# Mutating a minibinder against a Glaciimonas LprI-like protein

The target was a lysozyme inhibitor LprI-like N-terminal domain-containing protein from Glaciimonas.

Target sequence: MKLIKIGLIGWDGMRKSLLGLFCLLPLISFAATEDPCVTQRNTIEMDACAQKQFDQGDARLNQSYQALLKKYAQKSTPDVPNEAITKYLITAQRAWVTFRENDCKAVYSLNEGGTIRNIAYLGCMTQHAEQRTKDFKEFDQ

Starting binder sequence: NPALRAKLGPDAAGKTEAELEDLDPEQARQALLRSAVIHDIGDEKQSLAENGDTPETPKKEAYLARLERMLAAMQ

Predicted starting complex, target first:
């Protein structure tokens, strides 16, 4: 049965499913005792740390985005056009995802000949996520 | 905080505990990139010294020079 591979495309669903699975497998958990952001002994551990920083930054971005959408999910009033605000936030975020992807692929291509290419790519992705989170938190300040 | 000092490596050098507590995720990310660049500079220098001139030497020297420029820009 090959449906399991397709079911792992969702970013949030995949992480939640993996967390539940790891809690039930204590021998597997033993193999993950060292934090790669603490050890950083080689490129593999540095890449793992960059991935972890990205996962954390992207999670914070998604939380701030969903909080902003929830804030404007209320019925529109004459002073606060919630439907228009929500419409353009969603449209802007879709365009921003495409922008970030291509911007950071350019960074990857700049470093393609070197072993830091994944760290540079993930750092770019994380920096954009953190800036977008700041933009959302400041949106109605 | 020994865990934060280990995480930051050379970027923790010369910082007080109060200064380390003010670091944010952006600084941690930049510290990781700096550490990766320093690590690869070391590896490239060692490879060039051990292997002598090979067909790959000009490419490795160009990469090393770029890494050294990146490190200098992080000052």
């Amino acid at each position: 049965m090959k449906l399991i591979k397709i079911g792992l495309i969702g970013w949030d669903g995949m992480r939640k499913s993996l967390l539940g699975l790891f809690c039930l497998l204590p021998l597997i958990s033993f193999a993950a005792t060292e934090d790669p952001c603490v050890t950083q002994r080689n490129t593999i551990e540095m890449d793992a740390c960059a991935q972890k920083q990205f996962d954390q930054g992207d999670a914070r971005l998604n939380q701030s985005y969903q909080a902003l959408l929830k804030k404007y999910a209320q019925k529109s009033t004459p002073d606060v056009p919630n439907e228009a605000i929500t419409k353009y936030l969603i449209t802007a975020q879709r365009a921003w995802v495409t922008f970030r992807e291509n911007d950071c692929k350019a960074v990857y291509s700049l470093n393609e000949g070197g072993t830091i290419r994944n760290i540079a790519y993930l750092g770019c992705m994380t920096q954009h996520a953190e800036q977008r989170t700041k933009d959302f938190k400041e949106f109605d300040q | 905080n020994p865990a934060l000092r280990a995480k930051l490596g050379p970027d923790a050098a010369g910082k007080t505990e109060a200064e380390l507590e003010d670091l944010d995720p952006e600084q941690a990310r930049q510290a990781l990139l700096r550490s990766a660049v320093i690590h690869d500079i070391g590896d490239e220098k060692q490879s060039l010294a051990e292997n002598g001139d090979t067909p790959e030497t000009p490419k490795k020297e160009a990469y090393l020079a770029r890494l050294e420029r990146m490190l200098a820009a992080m000052q």

All structures and outcomes below were computed with a structural model, and although plausible, they have not been verified by experiment.

## 1. A6F and Y63M

The starting binder was the first template, meaning the best design so far. Its A6, in helix 1, had no lasting target contact, while Y63, in helix 3, rested against target G114 and hydrogen-bonded to the backbone of T115.

Together, A6F and Y63M were predicted to diminish binding greatly, and the model could not place the variant reliably. Methionine lacks tyrosine's ring and hydroxyl, which may have mattered, but the mutations were not tested separately.

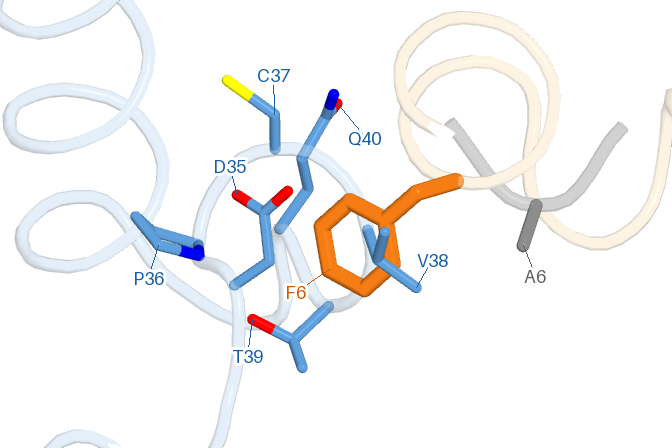
A6F overlaid on the template's pose near target D35 to Q40, with the old side chain gray, the new one orange and target residues blue. Throughout, dashed lines are the polar contacts of just the one model drawn; the description keeps to bonds found in a majority of the models.

## 2. E26L and A28D

Both mutations fell in the binder's helix 2, where E26 grazed target E130 and A28 grazed target Q53.

The calculation disfavored this variant, and its position on the target became uncertain. Such faint original contacts did little to explain the loss, which could have come from either mutation.

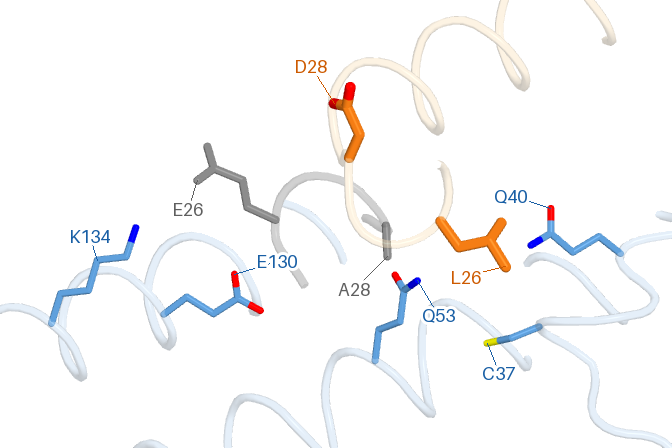
E26L and A28D overlaid on the template's pose, with target Q40, Q53, E130 and K134.

## 3. Y63W

This variant changed only binder Y63, the tyrosine lying against target G114 and bonded to the T115 backbone.

A much weaker binder was expected, with no dependable bound structure. Tryptophan is aromatic too, but it differs in shape and hydrogen-bonding geometry, and this template apparently did not accommodate the exchange.

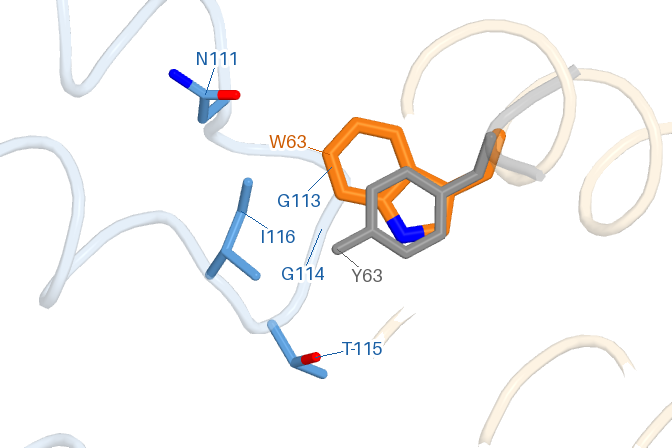
Y63W overlaid on the template's pose, with target N111, G114, T115 and I116.

## 4. L32E

Binder L32, in helix 2, nestled among target Q40, M46, C49 and A50. The mutation replaced it with glutamate.

Binding was predicted to diminish sharply, and no convincing complex emerged. The patch was largely nonpolar, so a carboxylate would probably have had to shed water without finding a positive partner.

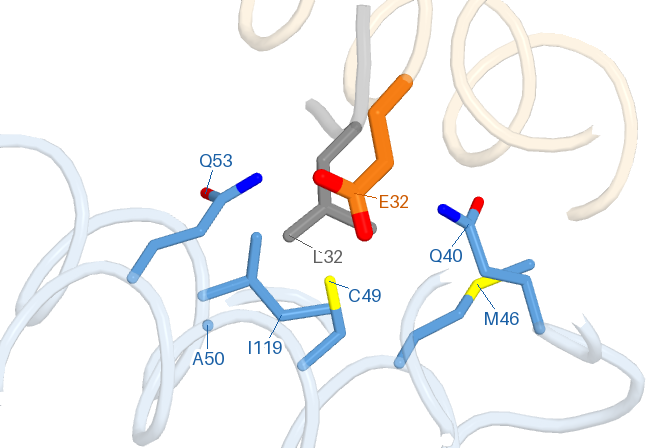
L32E overlaid on the template's pose, with target Q40, M46, C49 and A50.

## 5. P25L

Binder P25, in helix 2, made only glancing contact with target R60 and E130 before it was changed to leucine.

The calculation strongly favored P25L, and this variant became the template. L25 packed against target E130. Farther along the helix, binder L33, A36 and V37 gained contacts with target I119, T115 and I116, respectively, while binder H39 lost its contact with M46. The longer, more flexible residue may have both reached the target better and let the helix settle differently.

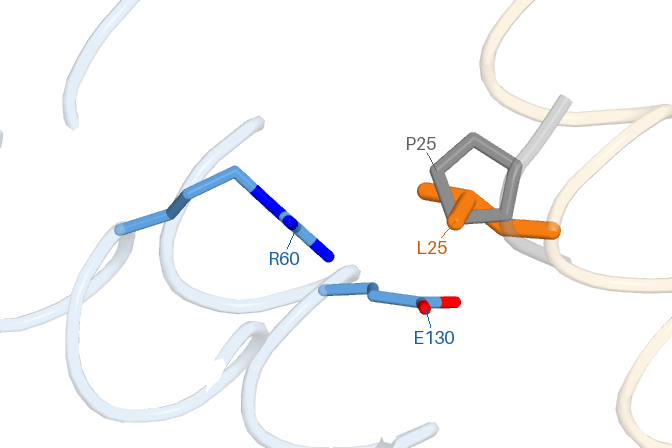
P25L with target R60 and E130.

## 6. D40M and K59T

In the new template, D40 of helix 2 lay against target G114 and T115, hydrogen-bonding to the T115 side chain and the backbones of T115 and I116. Binder K59, in helix 3, brushed target E112.

This pair was expected to make a far weaker binder, and the model found no reliable placement. Aspartate is well suited to accepting hydrogen bonds from exposed backbone NH groups at the start of a helix, as here, whereas methionine is not. That was a likely cause, though K59T may have contributed.

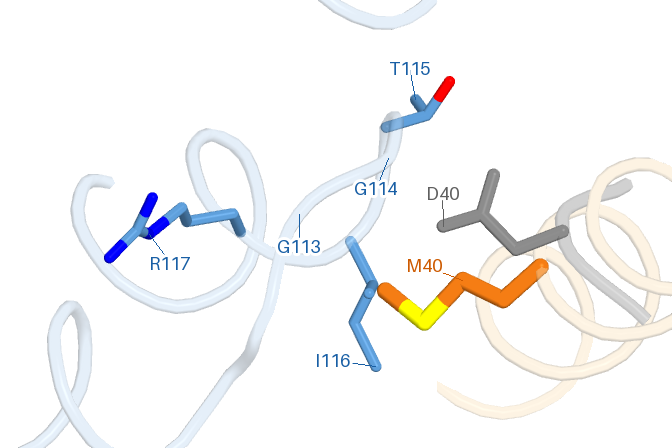
D40M overlaid on the template's pose, with target G114, T115 and I116.

## 7. Y63W

Tryptophan was tried again, now in the template carrying L25. Here binder Y63 rested on target E112 and hydrogen-bonded to the backbone of G113.

The mutation was heavily disfavored by the calculation, leaving the binding geometry unresolved. Losing the hydroxyl's bond to the target loop may have been a cost that the rest of this design could not offset.

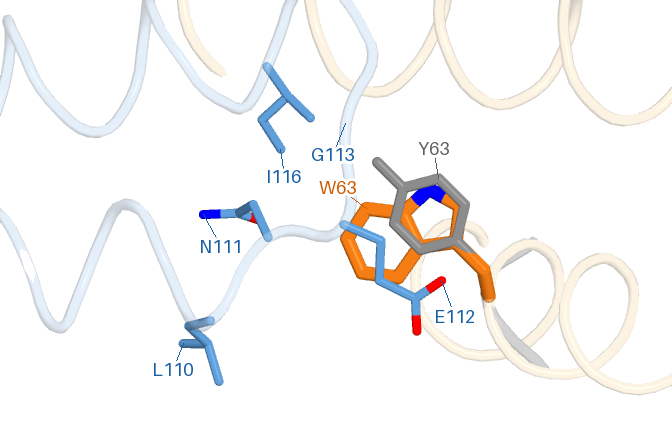
Y63W overlaid on the template's pose, with target N111, E112, G113 and I116.

## 8. R29K

Binder R29, in helix 2, stretched across target G123, T126 and Q127 and formed a salt bridge with E130. Lysine preserved its charge.

R29K was predicted to diminish binding. K29 kept the salt bridge and T126 contact and hydrogen-bonded to Q127, but no longer packed on G123 or Q127. Binder L25 gained contacts with target Q53 and T126, while binder L33, A36 and H39 lost theirs with I119, T115 and T43. Binder E26 also approached the like-charged target E130. Arginine's broad, flat tip therefore seemed to help seat the helix in a way that charge alone did not.

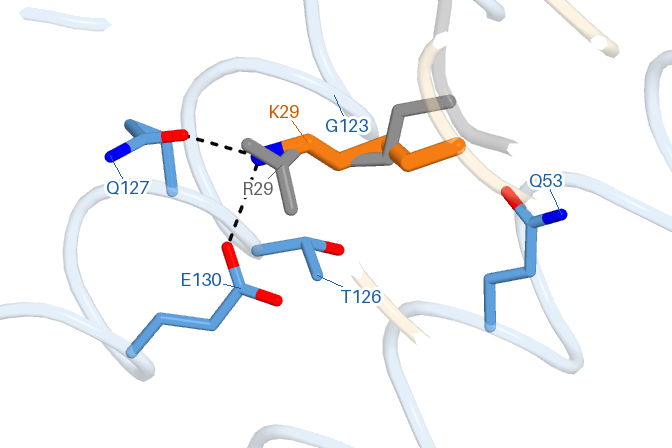
R29K with target G123, T126, Q127 and E130.

## 9. L20I and D40E

Binder L20, in helix 2, had no persistent target contact, whereas D40 held the hydrogen bonds to target T115 and I116. Both mutations were conservative.

Predicted binding was essentially unchanged, so the template was kept. I20 also stayed clear of the target. E40 retained the bonds to T115 and packed against I116, though it lost the bond to that residue's backbone. Elsewhere, binder D22 gained a salt bridge with target K137, binder E26 pressed against the like-charged E130, and binder L25, L33 and A36 lost contacts. A longer carboxylate appeared tolerable at position 40, with gains and losses perhaps cancelling.

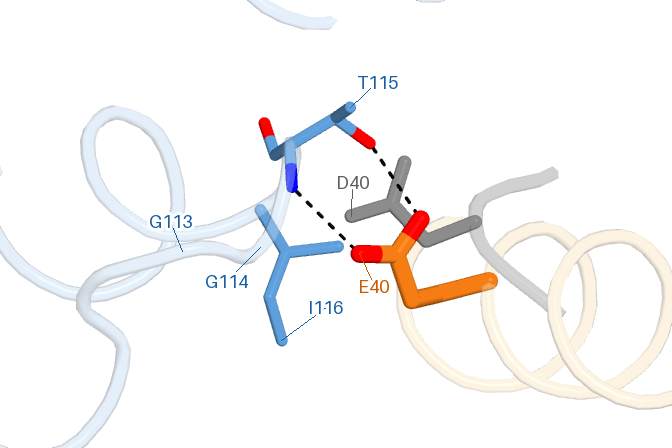
D40E with target G114, T115 and I116.

## 10. R29K and Y63R

Binder R29, the salt-bridge partner of target E130, again became lysine. At the same time, arginine replaced binder Y63 beside target E112 and G113.

The calculation disfavored the combination by a wide margin and gave no trustworthy complex. R29K had already been unfavorable alone, and removing the aromatic ring at position 63 probably added to the damage, despite the nearby negative charge of target E112.

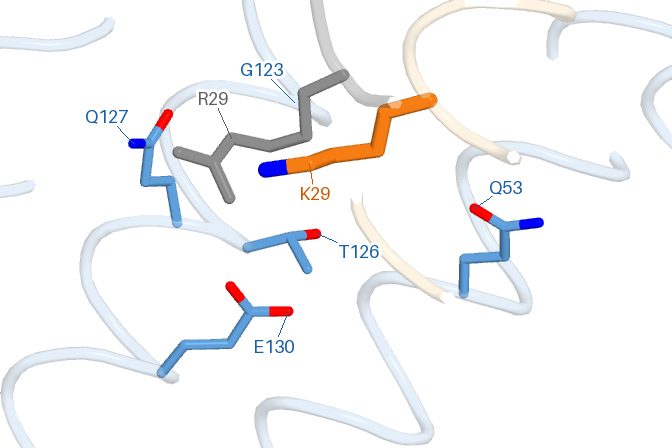
R29K with target G123, T126, Q127 and E130.

## 11. L32A

In this template, binder L32 touched target I119 as well as Q40, M46, C49 and A50. Alanine shortened it to a methyl group.

The result was expected to be a much weaker binder, and it could not be positioned with confidence. Since alanine introduced no charge, the loss suggested that this patch needed nonpolar bulk to fill it.

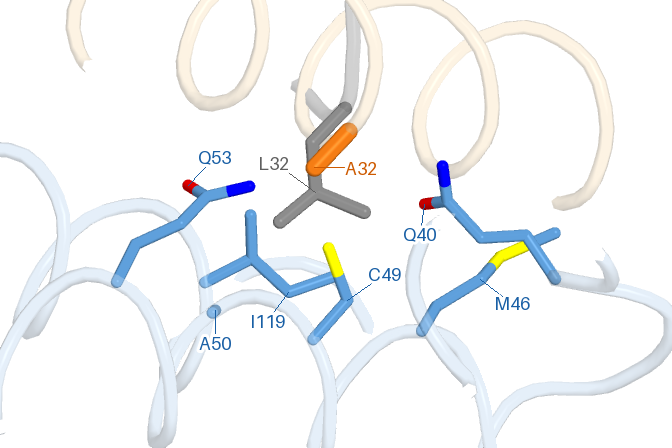
L32A with target Q40, M46, C49, A50 and I119.

## 12. D40W and K59F

Aromatic residues replaced binder D40, which bonded to target T115 and I116, and binder K59, at the edge of target E112.

A steep drop in binding was predicted, with no settled arrangement of the two proteins. Tryptophan could not have reproduced the carboxylate's hydrogen bonds and may have crowded the target backbone, although its effect was not separated from that of K59F.

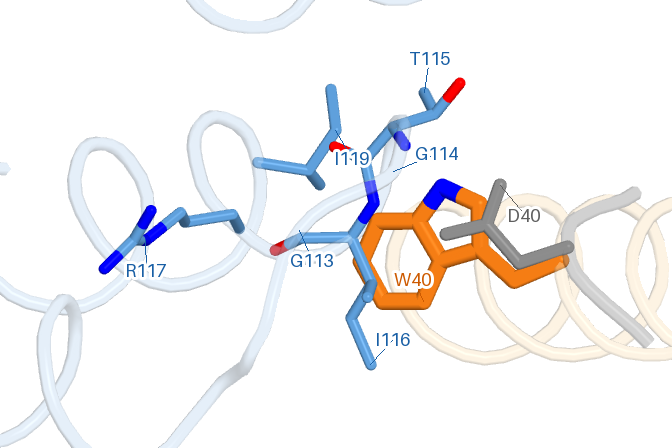
D40W overlaid on the template's pose, with target G114, T115, I116 and R117.

## 13. A36W and Y63R

Binder A36, in helix 2, fitted against target T115, I116 and I119. It became tryptophan, while Y63, next to target E112 and G113, became arginine.

This variant was strongly disfavored by the calculation, and its bound structure remained uncertain. A large ring probably had little room where alanine sat so close to the target, but Y63R could also have been responsible.

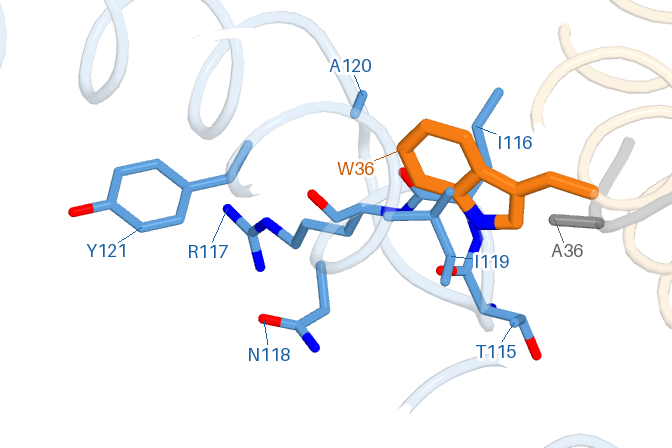
A36W overlaid on the template's pose, with target T115, I116, I119 and A120.

## 14. D40W and Y63R

These mutations changed neighboring parts of the interface: binder D40 bonded to target T115 and I116, and binder Y63 to target G113.

The model expected a far weaker binder and offered no credible placement. Disturbing both attachments to this short stretch of backbone was a plausible cause, though neither mutation was tested alone.

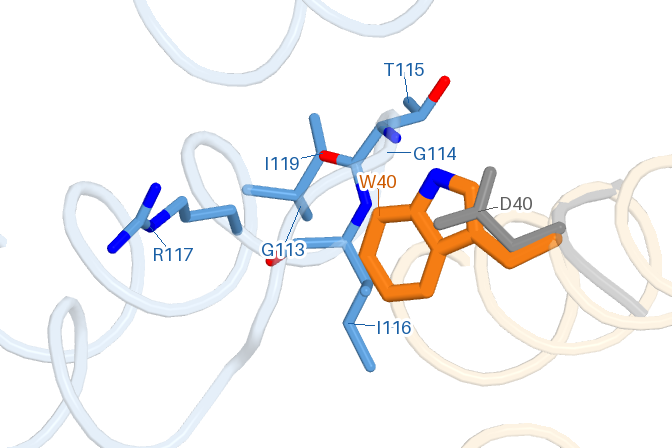
D40W overlaid on the template's pose, with target G113, G114, T115 and I116.

## 15. K59G

Binder K59 made only light contact with target E112. Glycine removed its side chain altogether.

The mutation was predicted to diminish binding. G59 made no regular target contact, and no other contacts were gained or lost. Lysine may have supplied a weak attraction to E112, or flexible glycine may have destabilized helix 3. Either possibility meant that the earlier K59 mutations could not be assumed harmless.

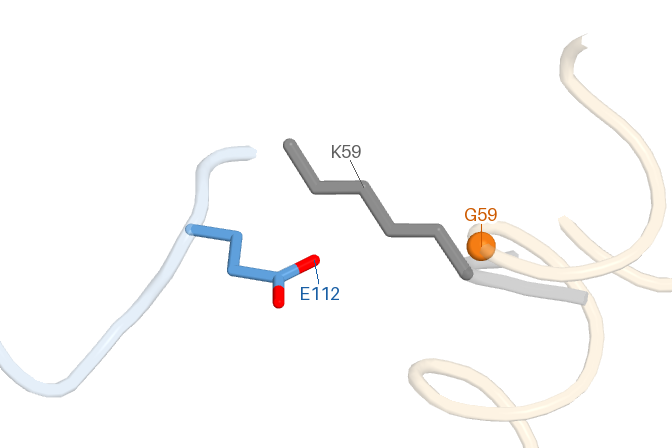
K59G with target E112.

## 16. L25R and Y63W

Binder L25 packed against target E130, while binder Y63 lay on target E112 and bonded to the G113 backbone. They became arginine and tryptophan.

Together, the mutations were predicted to boost binding, and the variant became the template. R25 formed a salt bridge with target E130 and packed against both E130 and R60, despite sharing the charge of R60. W63 gave up the backbone bond and packed against target N111, E112 and I116. Binder L33 lost its contact with target I119.

Variant 7 had differed from this one only in having leucine at position 25, so L25R made the difference when W63 was present. Its salt bridge may have steadied the complex enough for tryptophan to settle in. Whether W63 was any better than tyrosine alongside R25 was not tested.

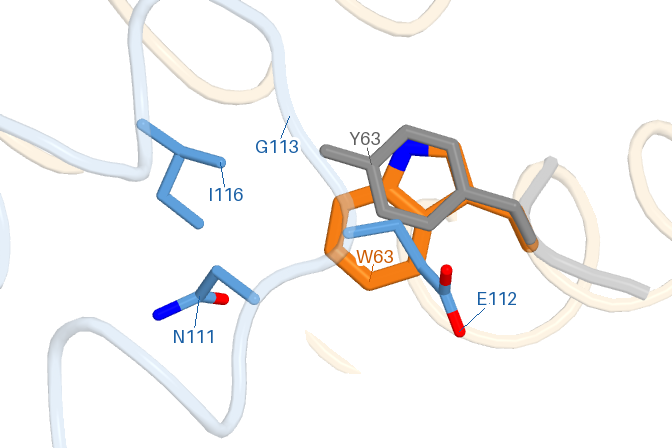
Y63W with target N111, E112, G113 and I116.

## 17. V37I and M70R

Binder V37, in helix 2, and M70, in helix 3, both rested against target I116. They were changed to isoleucine and arginine.

The calculation had no clear preference, and the template stayed. Both new residues still touched I116, and R70 added a hydrogen bond to target N111. Arginine's long hydrocarbon stem could plausibly stand in for methionine, but the extra bond brought the pair no evident advantage.

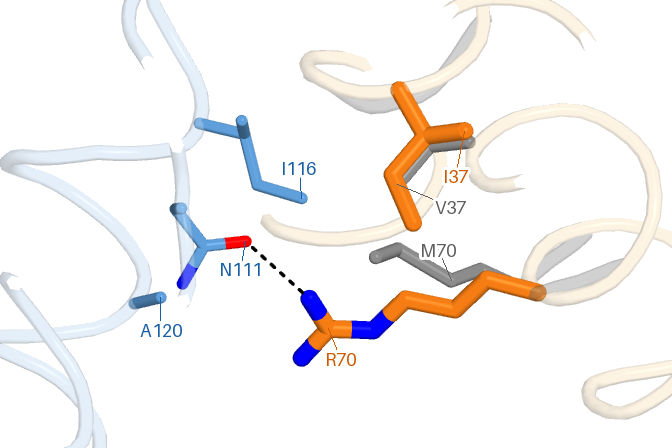
M70R and V37I with target N111, I116 and A120.

## 18. E44T and M70R

Arginine again replaced binder M70 at target I116. This time it was paired with threonine in place of E44, a helix 2 residue with no sustained target contact.

The variant was expected to bind about as well as the template and was not carried forward. T44 stayed off the target, while R70 again packed on I116 and bonded to N111. That bond may only have repaid the cost of drawing polar groups out of water.

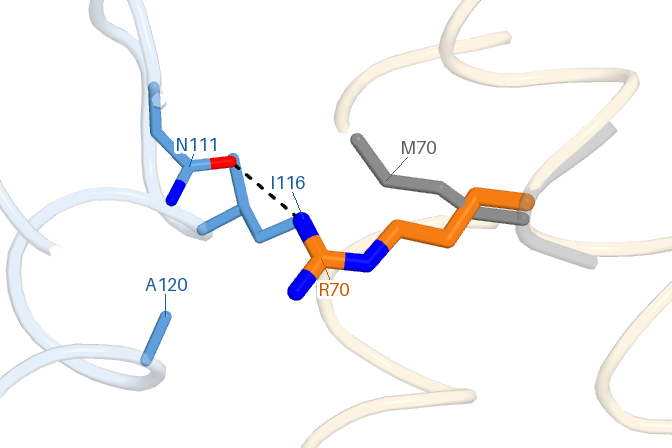
M70R with target N111, I116 and A120.

## 19. R25E

Binder R25 lay against target R60 and formed a salt bridge with target E130. Glutamate reversed its charge.

R25E was predicted to diminish binding severely, and the model no longer placed the binder reliably. Although glutamate might in principle have paired with R60, the result suggested that exchanging attraction to E130 for repulsion mattered more.

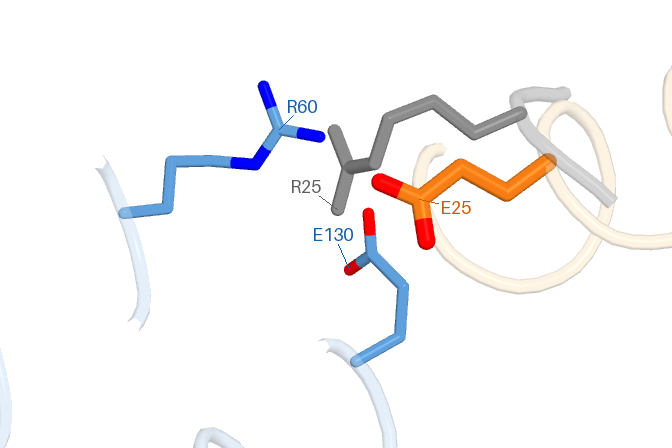
R25E overlaid on the template's pose, with target R60 and E130.

## The best design

Variant 16 was the best overall. It differed from the start by P25R, reached by way of leucine, and Y63W. Its interface was modelled with confidence, and it was expected to be a much stronger binder than the starting design.

Final binder sequence: NPALRAKLGPDAAGKTEAELEDLDREQARQALLRSAVIHDIGDEKQSLAENGDTPETPKKEAWLARLERMLAAMQ

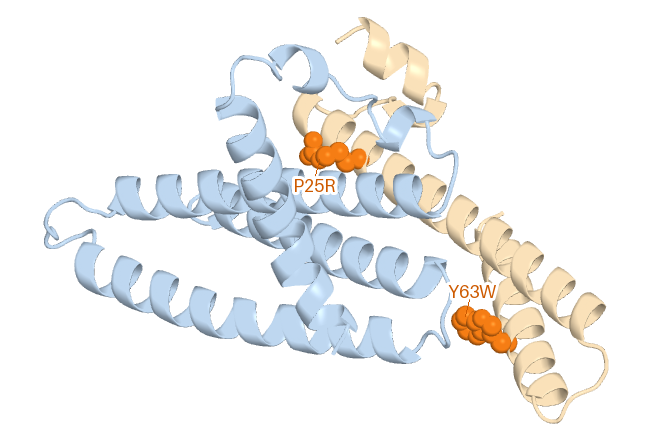
The whole final complex, with the target pale blue, the binder pale orange and the side chains that differ from the start as orange spheres.

## What this target wants from a binder

The predictions favored an interface carried mainly by binder helix 2. They called for a substantial nonpolar side chain at position 32, with leucine covering target M46, C49, A50 and I119, and a carboxylate at position 40 to bond with T115 and the adjoining backbone. At position 25, they favored arginine facing target E130. Arginine was also preferred to lysine at position 29, which lay against target T126 in the final model.

Around target I116 and I119, the best model used binder L33, A36, V37, L67 and M70 for nonpolar packing, with isoleucine at 37 and arginine at 70 tolerated. Beside the target's N111 to G114 loop, the predictions favored an aromatic residue at position 63, although tryptophan was accepted only together with R25.

The calculations argued against a negative charge at binder position 25 or 32, alanine at 32 and glycine at 59. Less certainly, because these were tried only in pairs, they also argued against a bulky residue at 36, a nonpolar one at 40 and a nonaromatic one at 63.